Designing a minibinder for a Bradyrhizobium MarR family regulator

How can a small protein grip a surface this polar? The site on this MarR family transcriptional regulator, from an unclassified Bradyrhizobium, mixes basic and acidic side chains with many threonines and a few leucines. A binder must make up for the water it displaces from them. Every structure and binding outcome here is a computer prediction, not a measurement.

Target sequence: MAGRNKRKAGASWPLEERPGYLIRRLHQIHVALFQEKCAAFEITPLQYSLLTALAKRGTADQTALAQDIALDRTTTTGALKRLQARGFIDRSVGPRDRRSRTCRLTRSGAALLRKIERPARAAHLATVADLTTADQKHFIAMMRAIVEAQGQRRGATRPPA

Starting binder, 63 residues in three helices: MSKKAREAMEEFVEIFFENGEEFDDGELRVSAYYTMEDVMLDPEEIAEGFEYVAFLMAERYSR

The two are predicted to dock like this:
Amino acid sequence: MAGRNKRKAGASWPLEERPGYLIRRLHQIHVALFQEKCAAFEITPLQYSLLTALAKRGTADQTALAQDIALDRTTTTGALKRLQARGFIDRSVGPRDRRSRTCRLTRSGAALLRKIERPARAAHLATVADLTTADQKHFIAMMRAIVEAQGQRRGATRPPA
Amino acid sequence: MSKKAREAMEEFVEIFFENGEEFDDGELRVSAYYTMEDVMLDPEEIAEGFEYVAFLMAERYSR
């Protein structure tokens, strides 16, 4: 059994080819591009996602928003409180659950969302811009297929309509 | 540790217990990570934040 440490798994399956590594690197790249292009607004990709979800829904509780952005309630509540502290959303006690908060955009939040729309879209486009247009569409479709297949197996993140 | 990192993890722990969340260690680390990313901490601040949140959690459970 001498030389066991000399047989490197990395040589047979290089780190940079592994989906987990590539996903982590892509996330880092996207966050950096979003911060670069949206620096003037001091808004994170997570906060942008929450604002757009609220714009689409009109009002929503924190559980629905956590599901929309695919994150846990603790992370989501924290981000919502930070947006509220900056005056971009209102949060009030929900009618059916004392722990639940109903959220909506303020006038300032709606105005921010309009101003950040182009830079934020540019950040998302920049994330995949090194691919041809055809490859961008293919890559996005493959990512969606994986996400949707896992969502179907879990089923728990989406209650029946 | 930066003031930003300290305050973020203090707020994270308060929300965690207010929500009545029960995370395993992996879920806790993922949630804390995204919280620190949401306040725009750099990698060194994130490493310090992980140490601090572990301390805060231990403090809350010490009885």

Each design is compared with the parent sequence, the best one so far. Mutations are always in the binder, and target residues are identified as such.

1. Q: What does F12H + I15T + S31H + D38S do?

A: It is strongly disfavored by the calculation, and no reliable bound arrangement emerges. In the parent, Phe12 and Ile15 of helix 1 cover target Thr74. On helix 2, Ser31 hydrogen-bonds to target Asp72 and Thr75, while Asp38 bonds to target Thr44 and Gln47 and pairs with Arg82. With all these altered, no single mutation can be blamed.

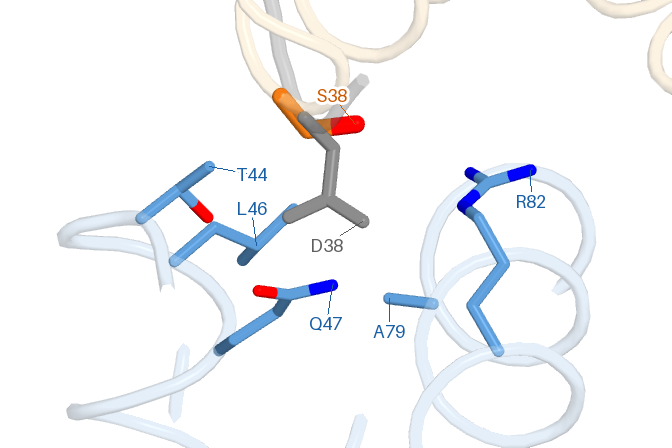
D38S near target Thr44, Gln47 and Arg82, with the old side chain gray, the new one orange and target residues blue. Dashes in these pictures mark polar contacts in a single prediction; a bond that most other predictions lack is treated as absent in the text.

2. Q: How does E11Q + F12Y + F23Y + E37D fare?

A: It is predicted to destabilize the complex. Position 11 trades salt bridges with target Lys81 and Arg82 for a hydrogen bond to Arg82. Tyr12 still rests on target Thr74, but Tyr23, in the first loop, leaves target Asp72. Asp37, shorter than glutamate, loses the hydrogen bond to target His27. Any of these could contribute.

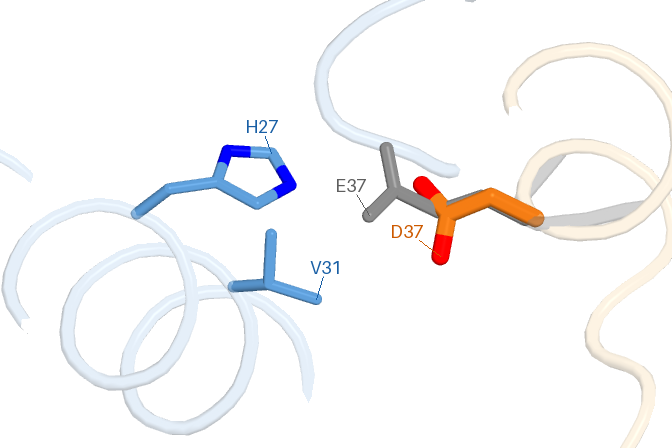
E37D beside target His27 and Val31.

3. Q: What happens with Y34F?

A: The mutation is predicted to be very harmful. The helix 2 ring still lies against target Leu71, though binder Ile15 loses touch with target Lys81. The missing hydroxyl seems to matter, but the contacts do not show why.

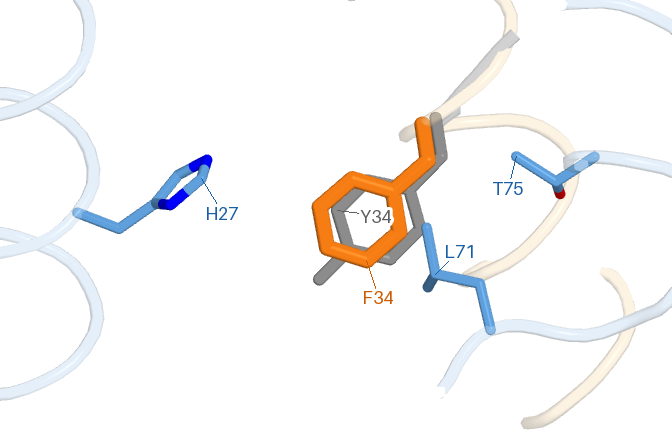
Y34F with target His27, Leu71 and Thr75.

4. Q: What is the effect of E37Q?

A: It is predicted to be harmless, with no real gain, so the parent sequence stays. Gln37 packs less against target His27 but keeps the hydrogen bond. Reach and a polar tip probably matter more here than charge.

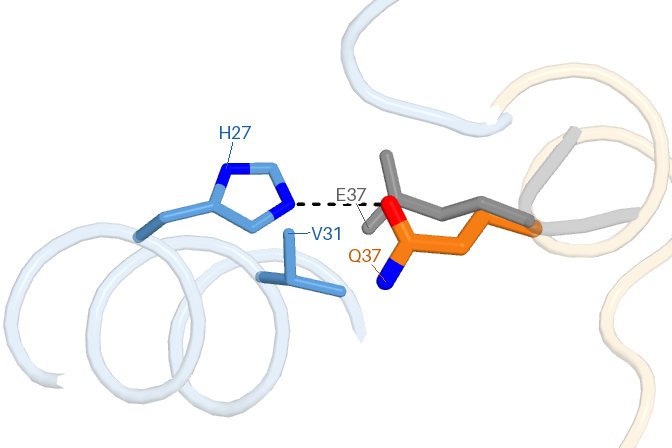
E37Q beside target His27 and Val31.

5. Q: How about F12Y + I15F + T35K + E37I?

A: The calculation strongly disfavors it and finds no dependable binding position. Larger side chains replace those over target Thr74, a lysine replaces Thr35 near target Arg82, and isoleucine cannot hydrogen-bond to target His27. Crowding, repulsion and the lost bond are all possible causes.

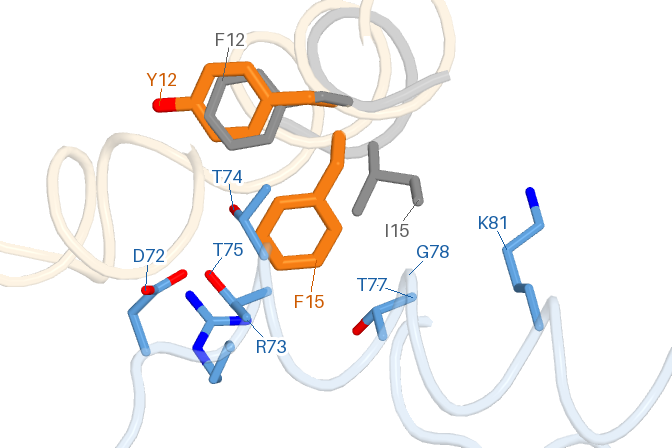
I15F and F12Y, laid onto the parent's pose, near target Thr74, Thr77 and Lys81.

6. Q: What comes of Y33F + E37L + V39T + M40V?

A: A large destabilization is predicted, with the binder's placement left uncertain. Parent Tyr33 only grazes target His27, but Glu37 bonds to it. Val39 leans on target Arg82, and Met40, just past helix 2, covers target Glu42, Ile43 and Thr44. This end of the interface may tolerate only so much change at once.

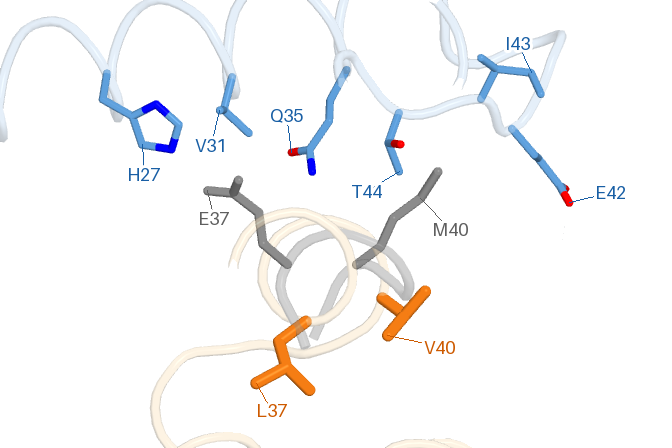
M40V and E37L, laid onto the parent's pose, near target His27, Glu42, Ile43 and Thr44.

7. Q: What does E21P do?

A: It is strongly disfavored by the calculation. Glu21, in the first loop, forms a salt bridge with target Arg73, whereas Pro21 makes no lasting contact. Binder Ile15 also slips off target Lys81. Proline removes the charge and restricts the backbone, and either could be costly.

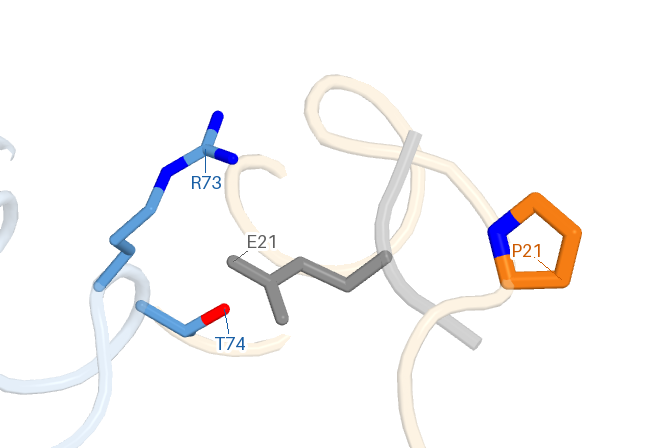
E21P near target Arg73 and Thr74.

8. Q: How does F16V + D25E + T35S + V53F compare?

A: The set is predicted to be harmful. Positions 16 and 35 only skim the target before and after, and 25 and 53 stay clear. The effect may be indirect, since binder Glu11, Phe23 and Ser31 lose their links to target Lys81, Asp72 and Thr75, respectively, although binder Glu18 picks up Lys81.

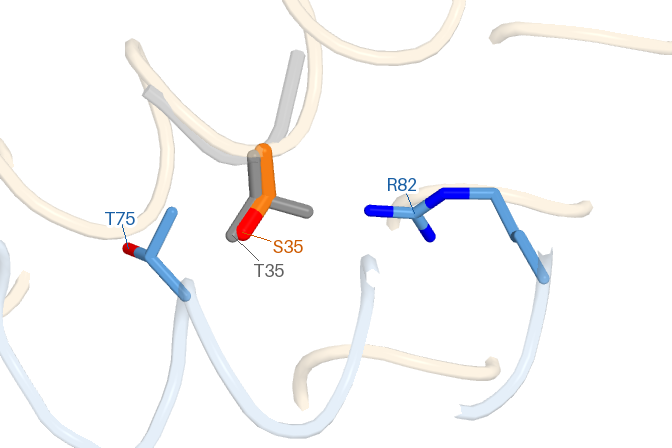
T35S beside target Thr75 and Arg82.

9. Q: What happens with S31L?

A: It is predicted to destabilize the complex severely. Leu31 presses on target Asp72 and gives up serine's hydrogen bonds, including the backbone bond to target Thr75. Binder Glu21 loses target Arg73, and Phe23 loses Asp72. Leucine is probably too bulky here and displaces the neighboring loop.

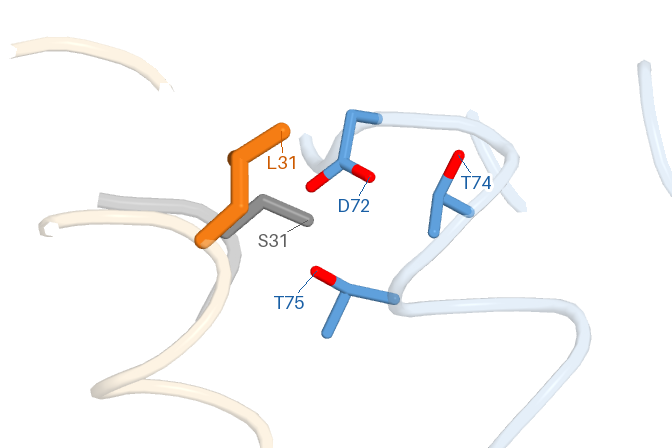
S31L among target Asp72, Thr74 and Thr75.

10. Q: What is the effect of Y34W?

A: The mutation is predicted to be neutral and is not kept. Trp34 retains target Leu71 and also reaches His27 and Thr75, while binder Glu11 loses its salt bridge to target Lys81. Tyrosine and tryptophan both extend beyond phenylalanine and carry a hydrogen-bond donor, which may explain why they suit this position.

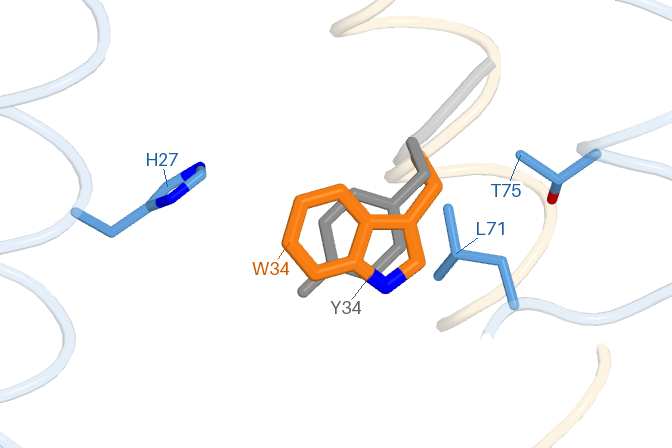
Y34W with target His27, Leu71 and Thr75.

11. Q: How does I15E fare?

A: It is disfavored by the calculation. Glu15 still lies on target Thr74 and Thr77 and replaces packing on Lys81 with a salt bridge, but binder Ser31 loses a hydrogen bond to target Thr75. The new ion pair may not repay the cost of putting a charge where isoleucine covers the threonines.

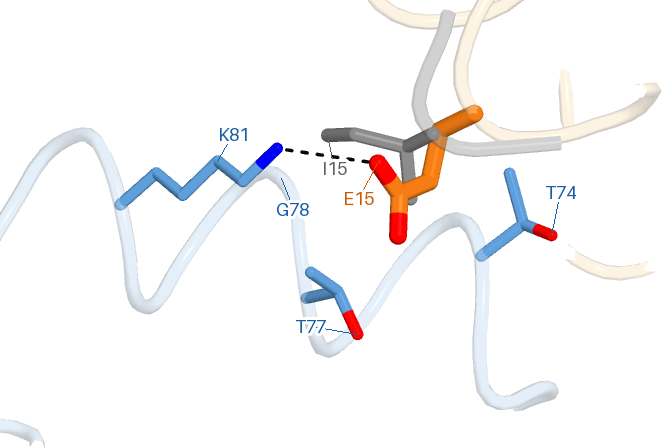
I15E near target Thr74, Thr77 and Lys81.

12. Q: What does S31A do?

A: It is predicted to stabilize the complex and becomes the parent sequence. Ala31 lacks serine's side-chain bonds to target Asp72 and Thr75 but keeps the backbone bond to Thr75. Binder Glu21 gains a bond to the backbone of target Thr74, despite nearing the like-charged Asp72. Together with S31L, this suggests that small size matters more than a hydroxyl.

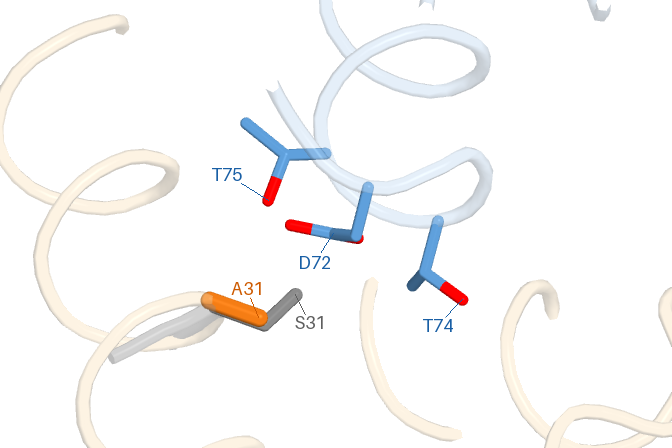
S31A among target Asp72, Thr74 and Thr75.

13. Q: What comes of E37L alone?

A: It is predicted to be very harmful. Glu37 bonds to target His27 and packs against it and Val31, whereas Leu37 merely brushes them. Binder Glu21 also stops packing on target Arg73. Since glutamine is tolerated, the missing hydrogen bond is a likelier cause than the missing charge.

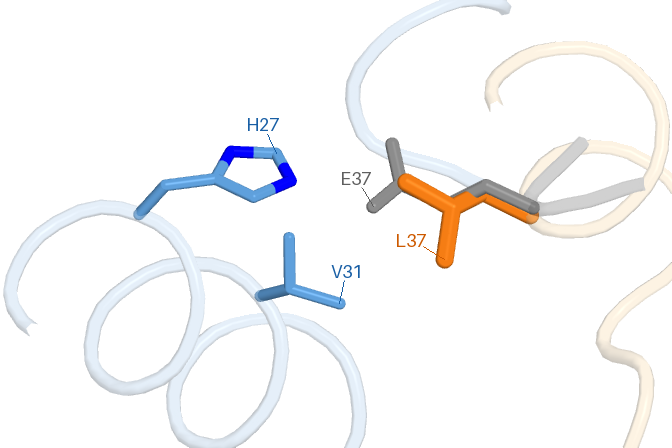
E37L beside target His27 and Val31.

14. Q: How about F12N?

A: The calculation strongly disfavors it. Small, polar Asn12 hardly reaches target Thr74, and binder Glu21 loses its hold on target Arg73 and the Thr74 backbone. The phenyl ring plausibly covers the threonine's methyl group and helps seat the nearby loop.

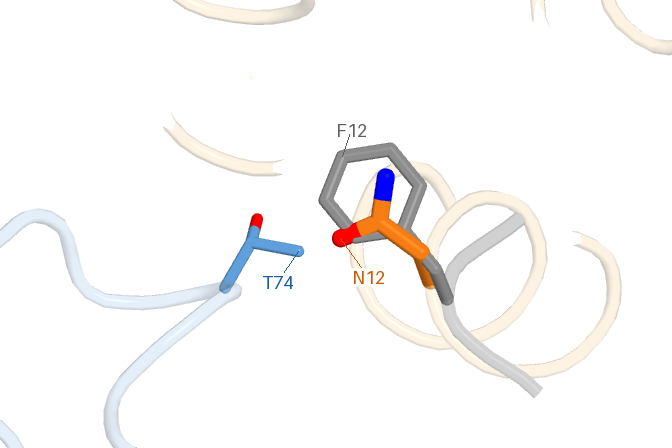
F12N beside target Thr74.

15. Q: What happens with E11Q + E37M + V39W + M40Y?

A: The complex is predicted to be greatly destabilized. Gln11 forfeits the salt bridges to target Lys81 and Arg82, Met37 loses the bond to target His27, and Trp39 leaves Arg82. Tyr40 keeps target Thr44 but shifts toward Val31 and Gln35. Their separate effects are unknown, though the loss at position 37 echoes E37L.

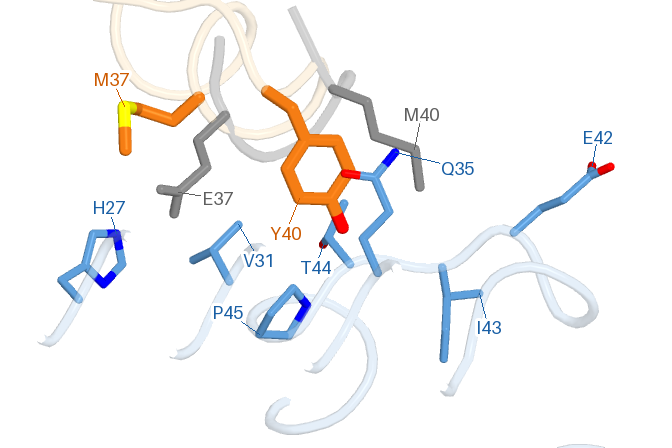
M40Y and E37M near target His27, Val31, Gln35 and Thr44.

16. Q: What is the effect of F23L?

A: It is favored by the calculation and joins Ala31 in the parent sequence. Leu23 packs against target Asp72 as phenylalanine does, and binder Glu21 now packs there too. The smaller side chain may let the loop settle closer.

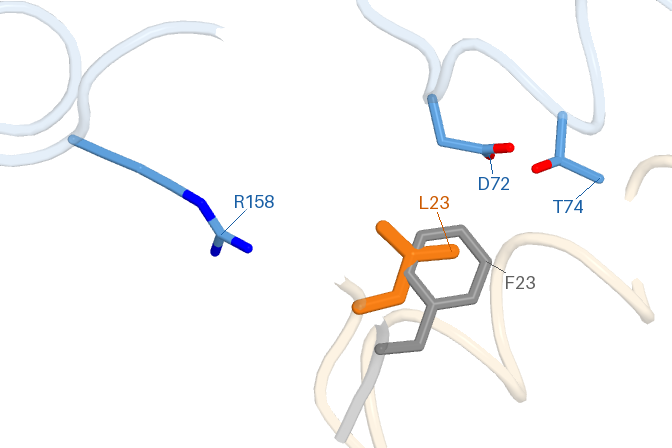
F23L with target Asp72, Thr74 and Arg158.

17. Q: How does F12L + F16V + A31S + F50M compare?

A: It is predicted to be harmful. Leu12 still rests on target Thr74, Val16 grazes it, and Met50 stays away from the target. Ser31 bonds to target Asp72 in place of the backbone bond to Thr75, and binder Asn19 loses its bond to target Thr77. New salt bridges to target Arg73 and Lys81 do not compensate. Undoing S31A may explain part of the decline.

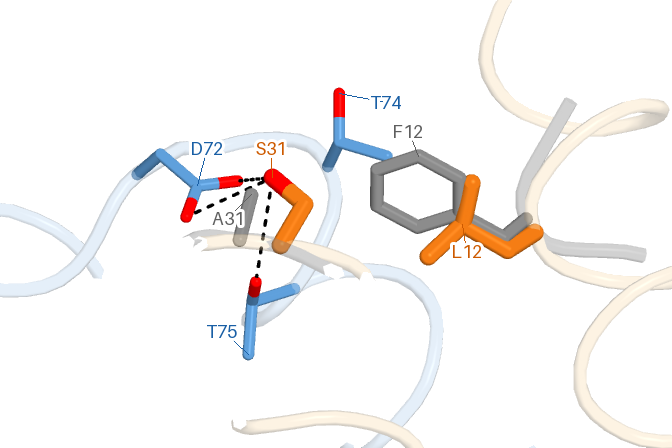
A31S and F12L near target Asp72, Thr74 and Thr75.

18. Q: What does E11D + F12L + T35R + D38P do?

A: It is strongly disfavored by the calculation, which cannot place the binder with confidence. Proline removes Asp38's links to target Thr44, Gln47 and Arg82 and may distort helix 2. Arg35 could repel target Arg82, while shorter Asp11 might not reach it. These causes cannot be separated from each other or from F12L.

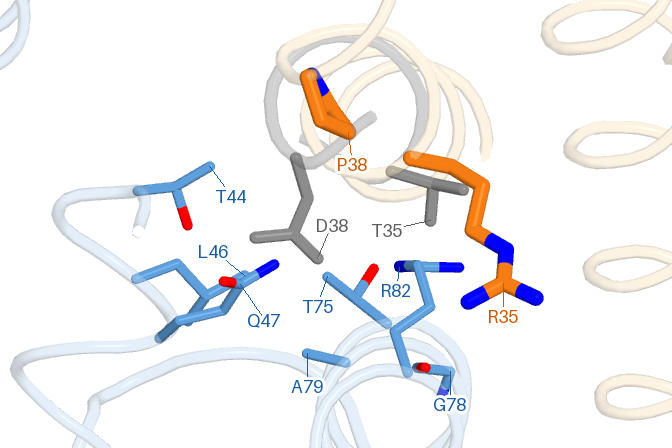
D38P and T35R, laid onto the parent's pose, near target Thr44, Gln47, Thr75 and Arg82.

19. Q: How does A8T + F16Y + E44K + F50Q fare?

A: The combination is predicted to be helpful and is kept. Tyr16 packs on target Thr74, which Phe16 only grazes. Thr8 in helix 1 and Lys44 and Gln50 in helix 3 make no lasting target contact, like the residues they replace. Tyr16 offers the most visible explanation, but the others could act through the binder's fold or charge.

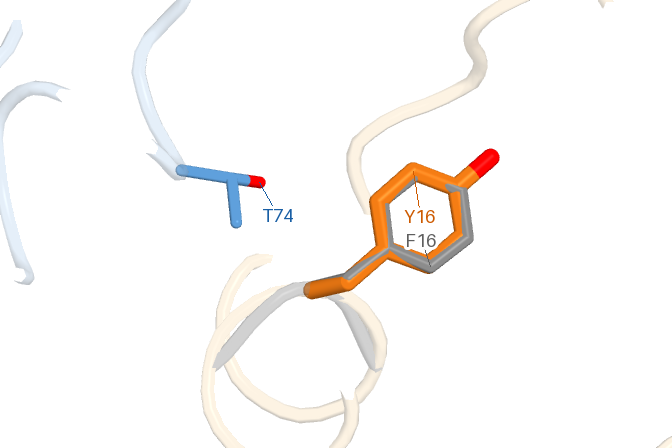
F16Y beside target Thr74.

Design 19 is the best overall and is strongly favored over the start, with a confidently predicted interface. It carries A8T + F16Y + F23L + S31A + E44K + F50Q.

Final sequence: MSKKARETMEEFVEIYFENGEELDDGELRVAAYYTMEDVMLDPKEIAEGQEYVAFLMAERYSR

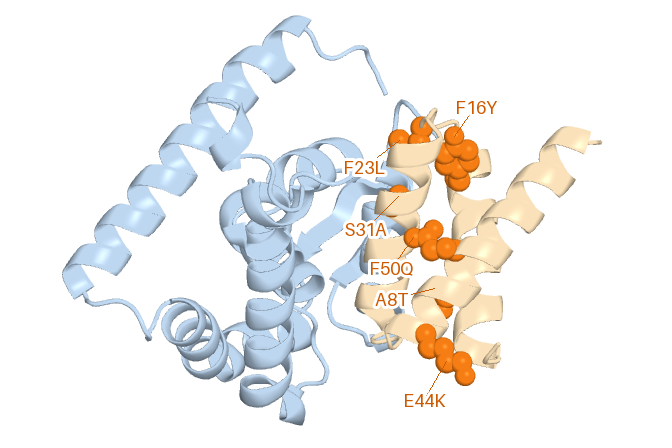
The final complex, with the target pale blue, the binder pale orange and side chains that differ from the start as orange spheres.

What does this target want from a binder? Around target Thr74, the predictions favor largely nonpolar cover from binder Phe12 and Ile15, joined by Tyr16 in the final design. Beside them, Asn19 hydrogen-bonds to target Gln62, Arg73 and Thr77, Glu21 engages target Arg73 and Thr74, and leucine at 23 is preferred to phenylalanine against target Asp72.

Along helix 2, they favor a small alanine at 31, tyrosine or tryptophan at 34 against target Leu71, and glutamate or glutamine at 37 to bond with target His27. In the final model, Asp38 links target Thr44, Gln47 and Arg82, flanked by packing from Val39 and Met40. Glu11 and Glu27 pair with target Arg82 and Arg158. None of these last five positions is tested alone, so their importance is less certain.

The predictions argue against asparagine at 12, glutamate at 15, proline at 21, bulk at 31, phenylalanine at 34 and a nonpolar side chain at 37. An added salt bridge or broader packing does not by itself improve predicted binding.